The target is the DUF1799 domain-containing protein from Roseobacteraceae, possibly one domain of a longer chain:
MEPDVGAVWAEHVPAVEAFLVCQTQWRWVPRYGARDRAAGLDYAGCDVALRHAGIEVTPELWEQFRVIELAAKAALNEG

The binder is a nanobody, a single antibody domain that grips mainly through three loops, CDR1, CDR2 and CDR3. It began as:
QVQLVESGGGLVQPGRSLRLSCAASGYTDNINYMAWYRQAPGKQRELVASILLGGIIYYADSVKGRFTISRDNGKNTVYLQMNSLKPEDTAVYYCNVNLSNYWGQGTQVTVSS

Folding the sequences together gives this model.
Amino acid sequence: MEPDVGAVWAEHVPAVEAFLVCQTQWRWVPRYGARDRAAGLDYAGCDVALRHAGIEVTPELWEQFRVIELAAKAALNEG
Amino acid sequence: QVQLVESGGGLVQPGRSLRLSCAASGYTDNINYMAWYRQAPGKQRELVASILLGGIIYYADSVKGRFTISRDNGKNTVYLQMNSLKPEDTAVYYCNVNLSNYWGQGTQVTVSS
Repeated sequence: MEPDVGAVWAEHVPAVEAFLVCQTQWRWVPRYGARDRAAGLDYAGCDVALRHAGIEVTPELWEQFRVIELAAKAALNEG
Repeated sequence: QVQLVESGGGLVQPGRSLRLSCAASGYTDNINYMAWYRQAPGKQRELVASILLGGIIYYADSVKGRFTISRDNGKNTVYLQMNSLKPEDTAVYYCNVNLSNYWGQGTQVTVSS
């Protein structure tokens, strides 16, 4: 597999801040004899965290947020 | 206790290259976001490049095609490869983790004849 440089976004997007606000909301699935697997962010917890951080979630921001989440989930699960 | 240590700066001629490193220690959570900022005398600190845990990268327009950010998740270290350096790249370079207000001492980059 060739080295995959991560996607280069044209602008620093507000979704990065939203993602960081939600970093405590990962759901983990236990695995016998191995590290827990990240199953995804708990969106209910994310909603609370984002509201308290004053971040307005538009459909565009949400789409970008999910892209960031999926990339981070893959990185967490590869170890 | 959180620590950020920047290194790799120096005095170089225009057109040359430098590679900056920043080691982050004392973090108990995953480091989801690492970035390089720079501050020239009399100017505000500005974002140069950032990289997310999942590998999504951003570059400021002024450095696109010349600078490359990367990270080593096993060492909590972020790098900035700076090629084709110009006098306007002269600044103190700082790393940032998770958009925090904590800043290290930075590393001076000076580009002049």

Residues in both chains are numbered sequentially from the first one shown, not by an antibody scheme.

The site on the target is mostly greasy. Helices supply V13, V16, F19, L20, V67, I68, A71, A72, A75 and L76, with H12, E17 and Q23 as polar notes among them. A loop adds V5, W9, A10 and E11. In the starting model, the binder's CDR2 did most of the work: L52 lay against V16 and I68, L53 against A75 and L76, I56 against W9, V67, I68 and A71, and Y58 against A10, E11 and H12. CDR1 contributed N32, near F19 and Q23, and Y33, near V16 and L20. CDR3 contributed L99, near E17 and L20.

All structures and outcomes here are computed, not measured: each effect is read from a model's score for the interface, and no experiment has confirmed any of them. Each mutant was built on the running best, the most favorable design up to that point.

## I57P

Against the target, the I57P form was predicted to perform worse than the running best, so the starting design stayed in place. I57, in CDR2, had packed against the target's V8 and paired backbone to backbone with A7 and W9. The model gave no reliable placement for P57. Proline has no backbone N–H to offer a hydrogen bond, so the substitution probably disturbed that pairing.

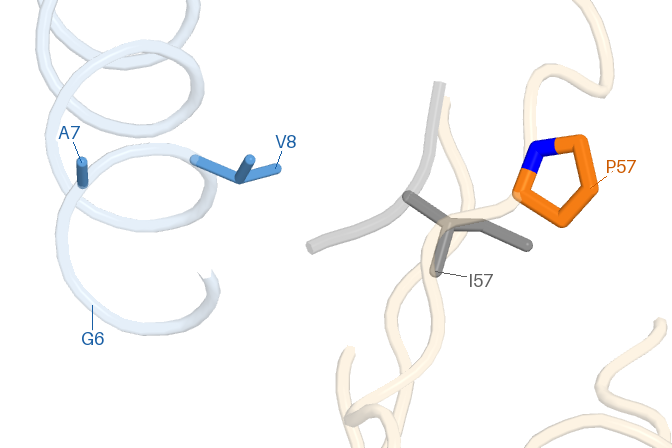
I57P in CDR2, with the old side chain in gray, the new one in orange and the target's G6, A7 and V8 in blue. These views use one predicted model apiece and draw its polar contacts as dashes; the discussion ignores those that don't recur across predictions.

## Y33H + L52I + L53I

The interface score for this triple mutant was likely worse than that of the running best, and the starting design was kept. In CDR1, Y33 had rested on V16 and L20; in CDR2, L52 had covered V16 and I68, and L53 had covered A75 and L76. None of the replacements could be placed with confidence. Histidine is smaller and more polar than tyrosine, which may suit a greasy patch less well, but the three substitutions came together and their shares cannot be separated.

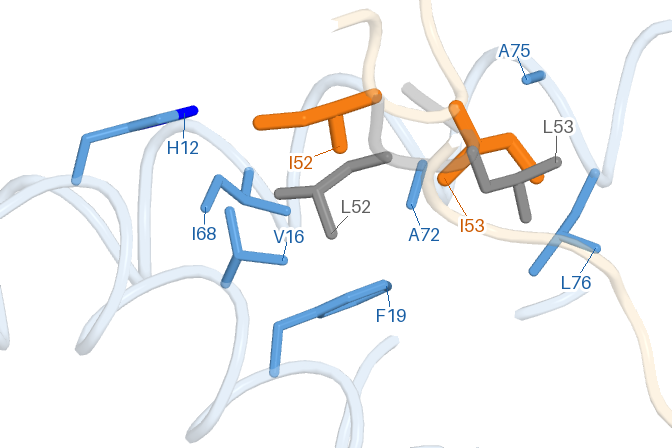
L52I and L53I beside the target's H12, V16, F19, I68, A72, A75 and L76.

## L53P

After L53P, the binder was predicted to hold on to the target far more loosely than the running best did, and the substitution was dropped. L53 had reached A75 and L76 on the target's helix, and the modelled proline had no dependable position there. Proline is more compact and stiffens the backbone, so it probably could not replace leucine's reach.

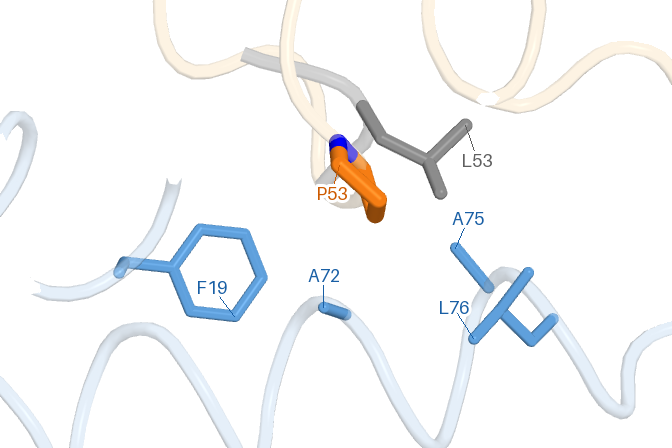
L53P in CDR2, near the target's F19, A72, A75 and L76.

## L52G + G55F + I56K

There was reason to expect that this trio made binding to the target much weaker, and the starting design remained the running best. L52 had covered V16 and I68, and I56 had filled a pocket of W9, V67, I68 and A71, while G55 only grazed G6 and A7. The mutant's interface was too uncertain to read. Removing one greasy side chain and putting a charge in place of another plausibly hurt, though the effect of the bulky F55 cannot be teased apart from theirs.

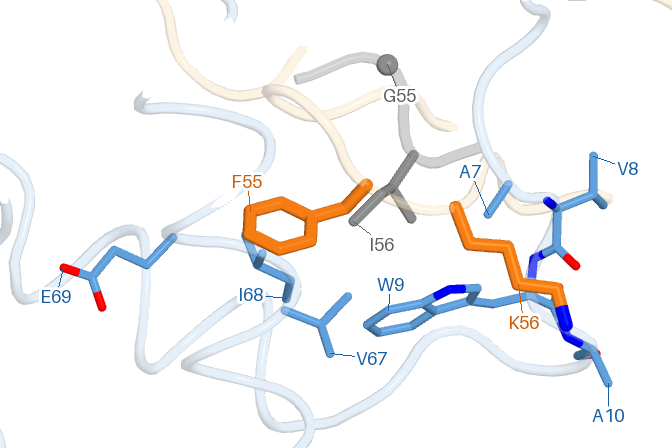
G55F and I56K, laid onto the earlier design's pose, with the target's A7, V8, W9, A10, V67, I68 and E69.

## L53Y + G54S

The L53Y + G54S variant was predicted to be a much weaker binder than the running best, and it was not carried forward. L53 had packed on A75 and L76, and its neighbor G54 had lightly brushed A71, A72 and A75. Neither new side chain settled into a trustworthy position. Tyrosine is larger than leucine and carries a polar hydroxyl, so it may have fitted poorly against these small alanines; what serine added is unknown.

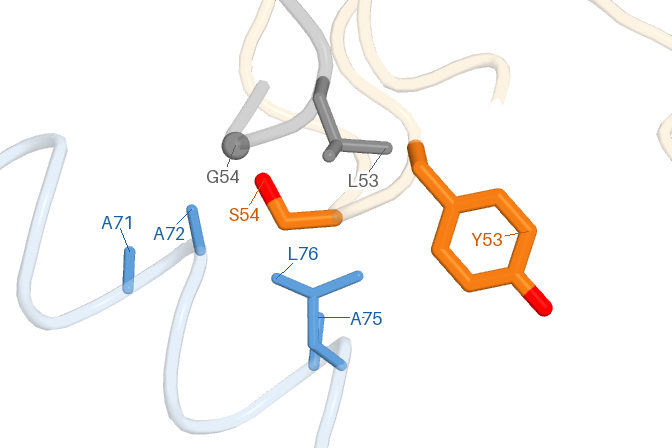
L53Y and G54S against the target's A71, A72, A75 and L76.

## Y58R

With Y58R, the binder might well bind the target far less avidly, according to the model, so Y58 was retained. This CDR2 tyrosine had lain against A10, E11 and H12. No confident contacts could be assigned to R58. Although E11 is acidic, any attraction to it evidently did not make up for the loss; a flexible, charged chain is probably a poor stand-in for an aromatic ring here.

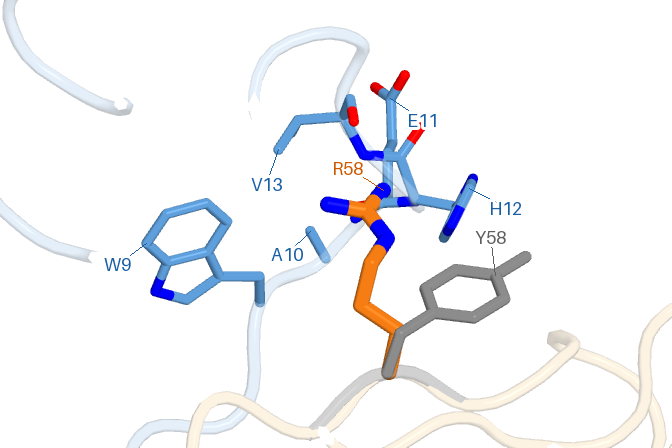
Y58R, laid onto the earlier design's pose, near the target's W9, A10, E11, H12 and V13.

## N32V

Against the target, the N32V form was predicted to perform better than the running best, and it became the new one. N32, in CDR1, had touched F19 and Q23 and hydrogen-bonded to Q23. V32 gave up that bond and packed on F19 and L20 instead. The binder also shifted: N98 gained L20, and L99 gained V13 and V16, while I57 lost its backbone bonds to A7 and W9. A greasy side chain probably suits F19 and L20 better than a polar one, enough to outweigh the lost bonds.

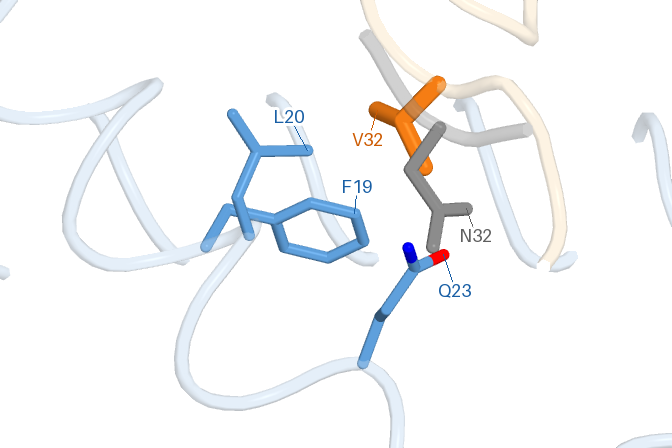
N32V in CDR1, with the target's F19, L20 and Q23.

## N30I + Y58L

The interface score for N30I + Y58L was likely worse than that of the running best, so the N32V design stayed. In CDR1, N30 had only grazed Q23 and L76, whereas I30 packed on A72 and L76. In CDR2, Y58 had packed on V8, W9 and H12, but L58 merely skimmed W9, A10 and H12. As the pose shifted, L52 lost V16, and L53 exchanged A75 and L76 for A71. The gain at position 30 may have been outweighed by these losses.

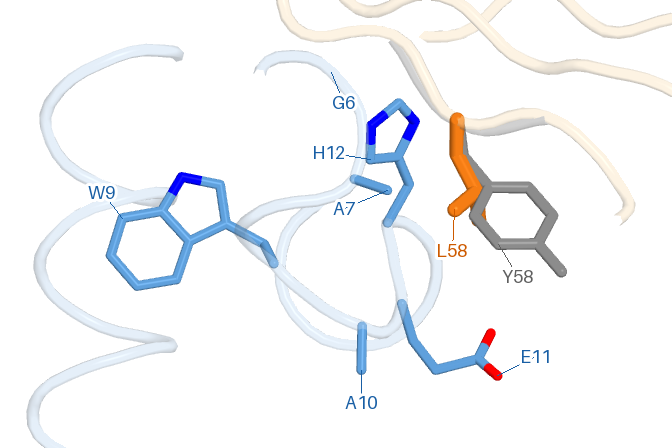
Y58L, with the old binder laid onto the new pose, near the target's G6, A7, W9, A10, E11 and H12.

## V32D + G54D + N98Q

After V32D + G54D + N98Q, the binder was predicted to hold on to the target far more loosely than the running best did, and V32, G54 and N98 were all kept. V32 had packed on F19 and L20, N98 in CDR3 on L20, and G54 had lightly met A71 and A75. No reliable interface emerged for the mutant. Two new negative charges facing greasy surface are a likely cause, though the contribution of Q98 is unresolved.

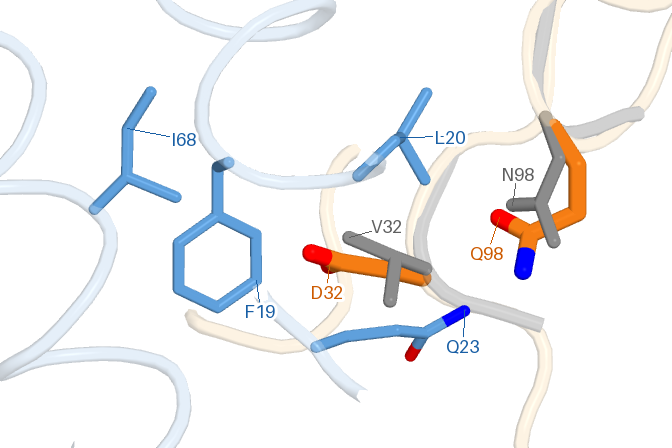
V32D and N98Q, laid onto the earlier design's pose, with the target's F19, L20, Q23 and I68.

## G54N + Y58L

There was reason to expect that G54N + Y58L made binding to the target much weaker, and the N32V design still stood. G54 had made slight contact with A71 and A75, and Y58 had packed on V8, W9 and H12. With the new residues unplaced, the contacts do not explain the result. Loss of the aromatic ring is one possible factor.

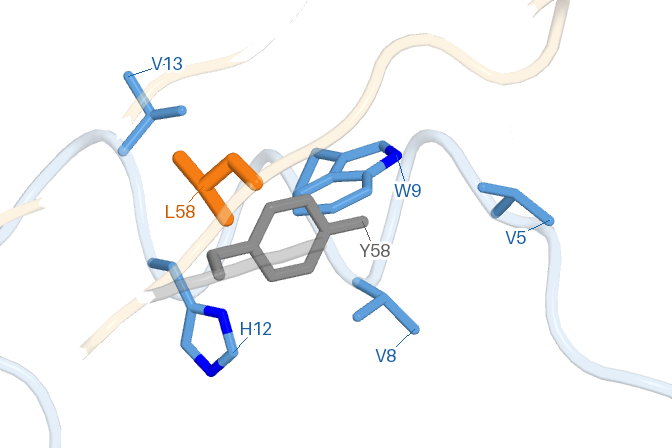
Y58L in CDR2, with the target's V5, V8, W9, H12 and V13.

## L53I + G54N

The L53I + G54N variant was predicted to be a weaker binder than the running best, and it was set aside. L53 had packed on A75 and L76, while I53 moved to A71 and A72. N54 found V67, where G54 had only brushed A71 and A75. Meanwhile I56 lost V67, I68 and A71. That loss of greasy contact probably mattered, but the two substitutions cannot be judged separately.

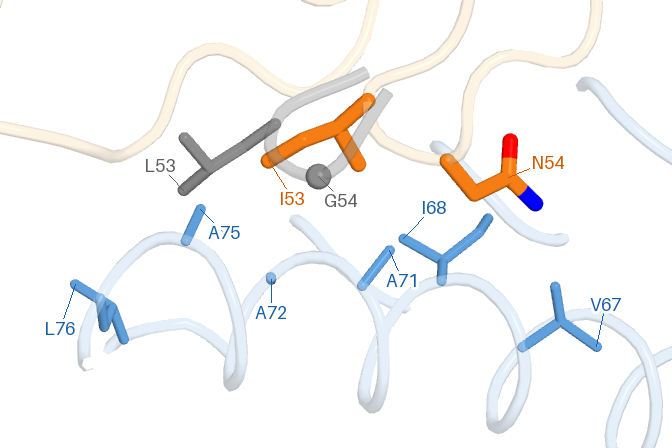
L53I and G54N near the target's V67, I68, A71, A72, A75 and L76.

## N30I + G54N + Y58L

With N30I + G54N + Y58L, the binder might well bind the target more avidly, by the model's estimate, and all three substitutions joined N32V in the new running best. I30 packed on A72, A75 and L76, where N30 had barely reached Q23 and L76. N54 packed on A71, and L58 settled on W9, A10, E11 and H12. L52 gained W9 but lost V16. Y58L had been tried with each partner alone and had fared badly both times, so the benefit seems to belong to the combination.

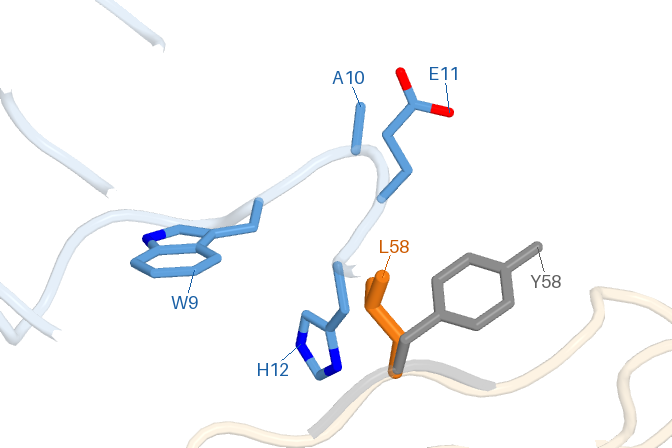
Y58L, with the old binder laid onto the new pose, beside the target's W9, A10, E11 and H12.

## I57V

Against the target, the I57V form was predicted to perform on a par with the running best, which therefore stayed unchanged. In the current pose I57 only grazed H12, and V57 did the same. The two side chains are both greasy and differ little in size, so a light contact probably left little to gain or lose.

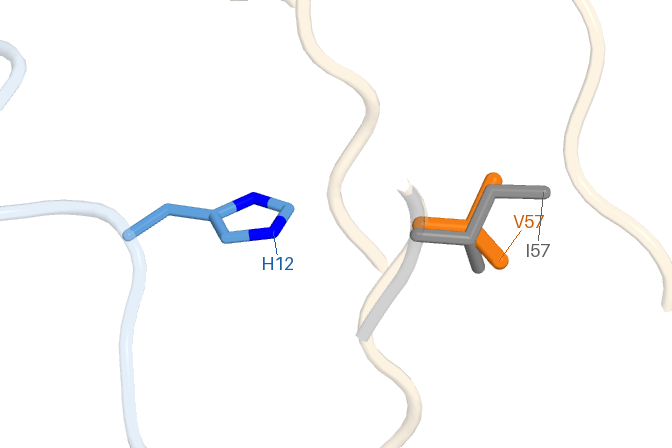
I57V in CDR2, with the target's H12.

## Y33V

The interface score for Y33V was likely far worse than that of the running best, and Y33 was kept. The tyrosine had packed on H12 and V16; V33 touched W9 instead. The pose moved as well, with I56 losing W9 and L99 losing E17. Valine is much smaller and has no ring, so it probably could not fill the space between H12 and V16.

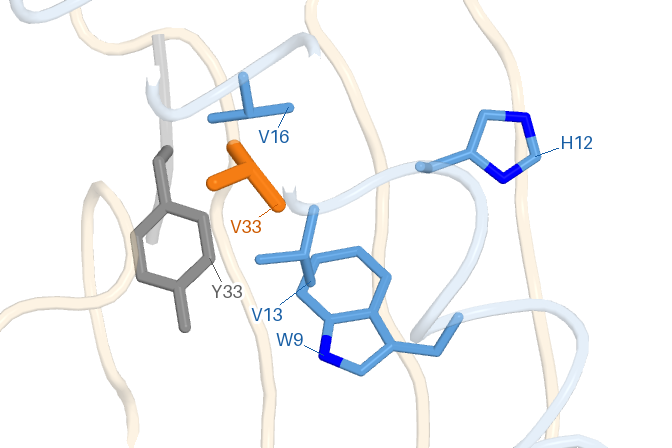
Y33V in CDR1, with the target's W9, H12, V13 and V16.

## L52G + I56T + I57E

After L52G + I56T + I57E, the binder was predicted to hold on to the target far more loosely than the running best did, and none of the three was adopted. L52 had packed on W9 and H12, and I56 on W9; G52 and T56 now only skimmed H12. E57 made no lasting contact, where I57 had made a faint one. Stripping greasy bulk from around W9 is the likeliest reason, though the added charge may have contributed.

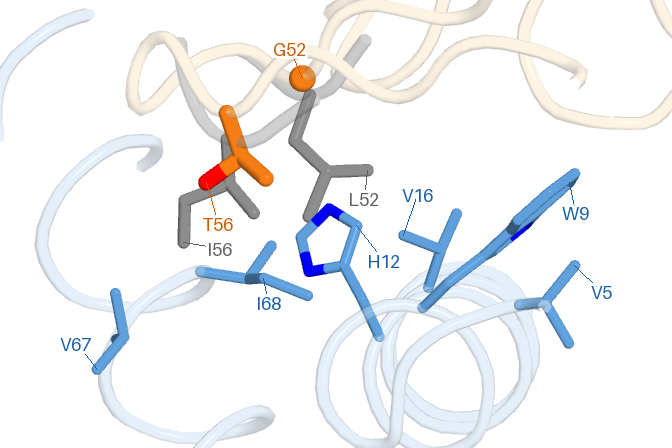
L52G and I56T near the target's V5, W9, H12, V16, V67 and I68.

## I57P + L58I

There was reason to expect that I57P + L58I made binding to the target stronger, and the pair entered the running best. P57 grazed H12 just as I57 had. I58 kept L58's contacts with W9, E11 and H12 but released A10. Nearby, the backbone of I56 gained a hydrogen bond to H12, which may account for part of the improvement. I57P alone had looked unfavorable in the starting design, but there I57 was pairing with A7 and W9, bonds already absent from this running best.

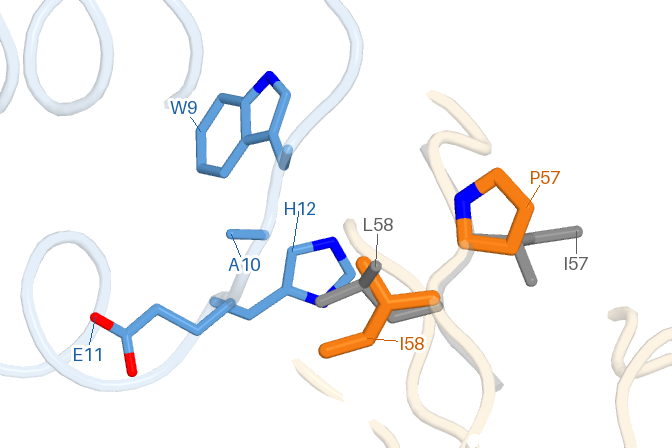
I57P and L58I, with the target's W9, A10, E11 and H12.

## Y33F

The Y33F variant was predicted to be a much weaker binder than the running best, so the tyrosine stayed again. Y33 had packed on H12 and V16; F33 kept V16 but lost H12. Elsewhere, L52 lost W9, I58 lost E11, and the I56 backbone bond to H12 disappeared. The only chemical difference is the missing hydroxyl, which suggests that this polar group helps at H12.

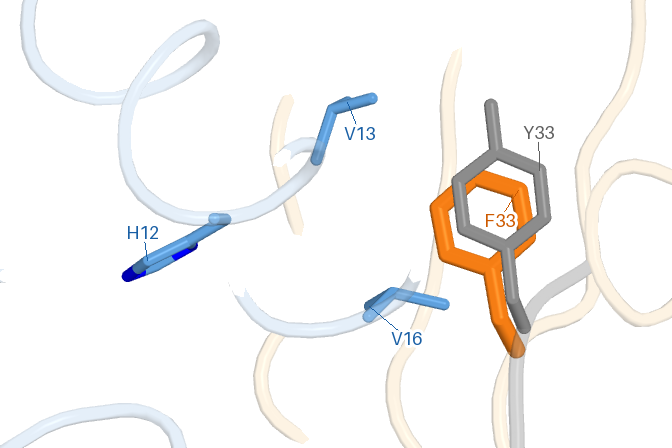
Y33F in CDR1, with the target's H12, V13 and V16.

## V32Q + L53I + P57E

With V32Q + L53I + P57E, the binder might well bind the target far less avidly, the model suggested, and the running best was left as it was. V32 had packed on F19 and I68, L53 on A71, and P57 had lightly touched H12. The replacements had no dependable placement. Polar Q32 and charged E57 probably suited this greasy surface poorly, but the three effects cannot be divided.

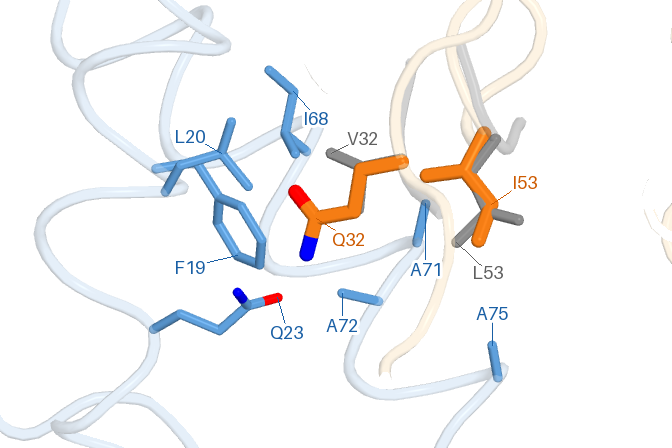
V32Q and L53I, laid onto the earlier design's pose, with the target's F19, L20, Q23, I68, A71, A72 and A75.

## The finished design

The last running best, and the best overall, carried N30I, N32V, G54N, I57P and Y58I relative to the start, and was predicted to bind far better than it:
QVQLVESGGGLVQPGRSLRLSCAASGYTDIIVYMAWYRQAPGKQRELVASILLNGIPIYADSVKGRFTISRDNGKNTVYLQMNSLKPEDTAVYYCNVNLSNYWGQGTQVTVSS

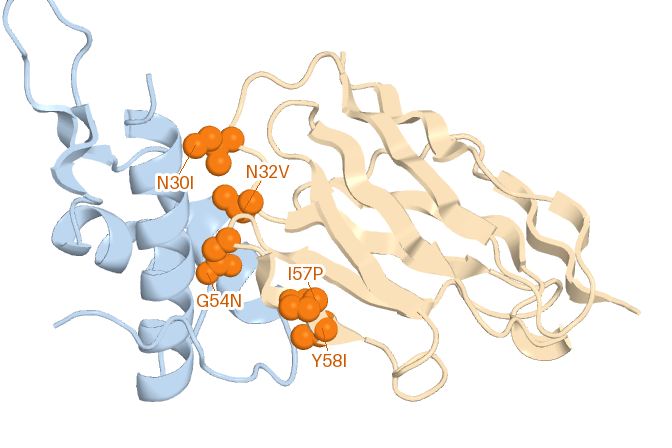
The whole final complex, with the target in pale blue, the binder in pale orange and the side chains that differ from the start as orange spheres.

## What this target wants from a binder

The predictions favor a greasy surface with a few well-placed polar touches. In CDR1, position 32 wants a greasy side chain: valine, against F19 and I68, outdid asparagine on its own, while aspartate and glutamine appeared only in losing combinations. Isoleucine at 30 reaches A72, A75 and L76, but it paid off only alongside G54N and Y58L. Position 33 is best left as tyrosine, since it needs both the ring against V16 and H12 and, apparently, the hydroxyl.

In CDR2, leucine at 52 and 53 and isoleucine at 56 cover W9, I68 and A71. Every replacement tried there scored worse, though only L53P was tested alone. Position 58, facing W9, E11 and H12, accepts leucine or isoleucine in the right company, but arginine was strongly disfavored. Position 57 tolerates valine, and proline once its backbone pairing is gone; glutamate appeared only in losing sets. In CDR3, N98 on L20 and L99 on V13, V16 and E17 are worth keeping.

What to avoid, then, is charge against the greasy helices, loss of bulk around W9, and any change to Y33. The other lesson is about context: G54N, Y58L and I57P each looked poor in one setting and favorable in another, so a substitution is best judged again when its neighbors change.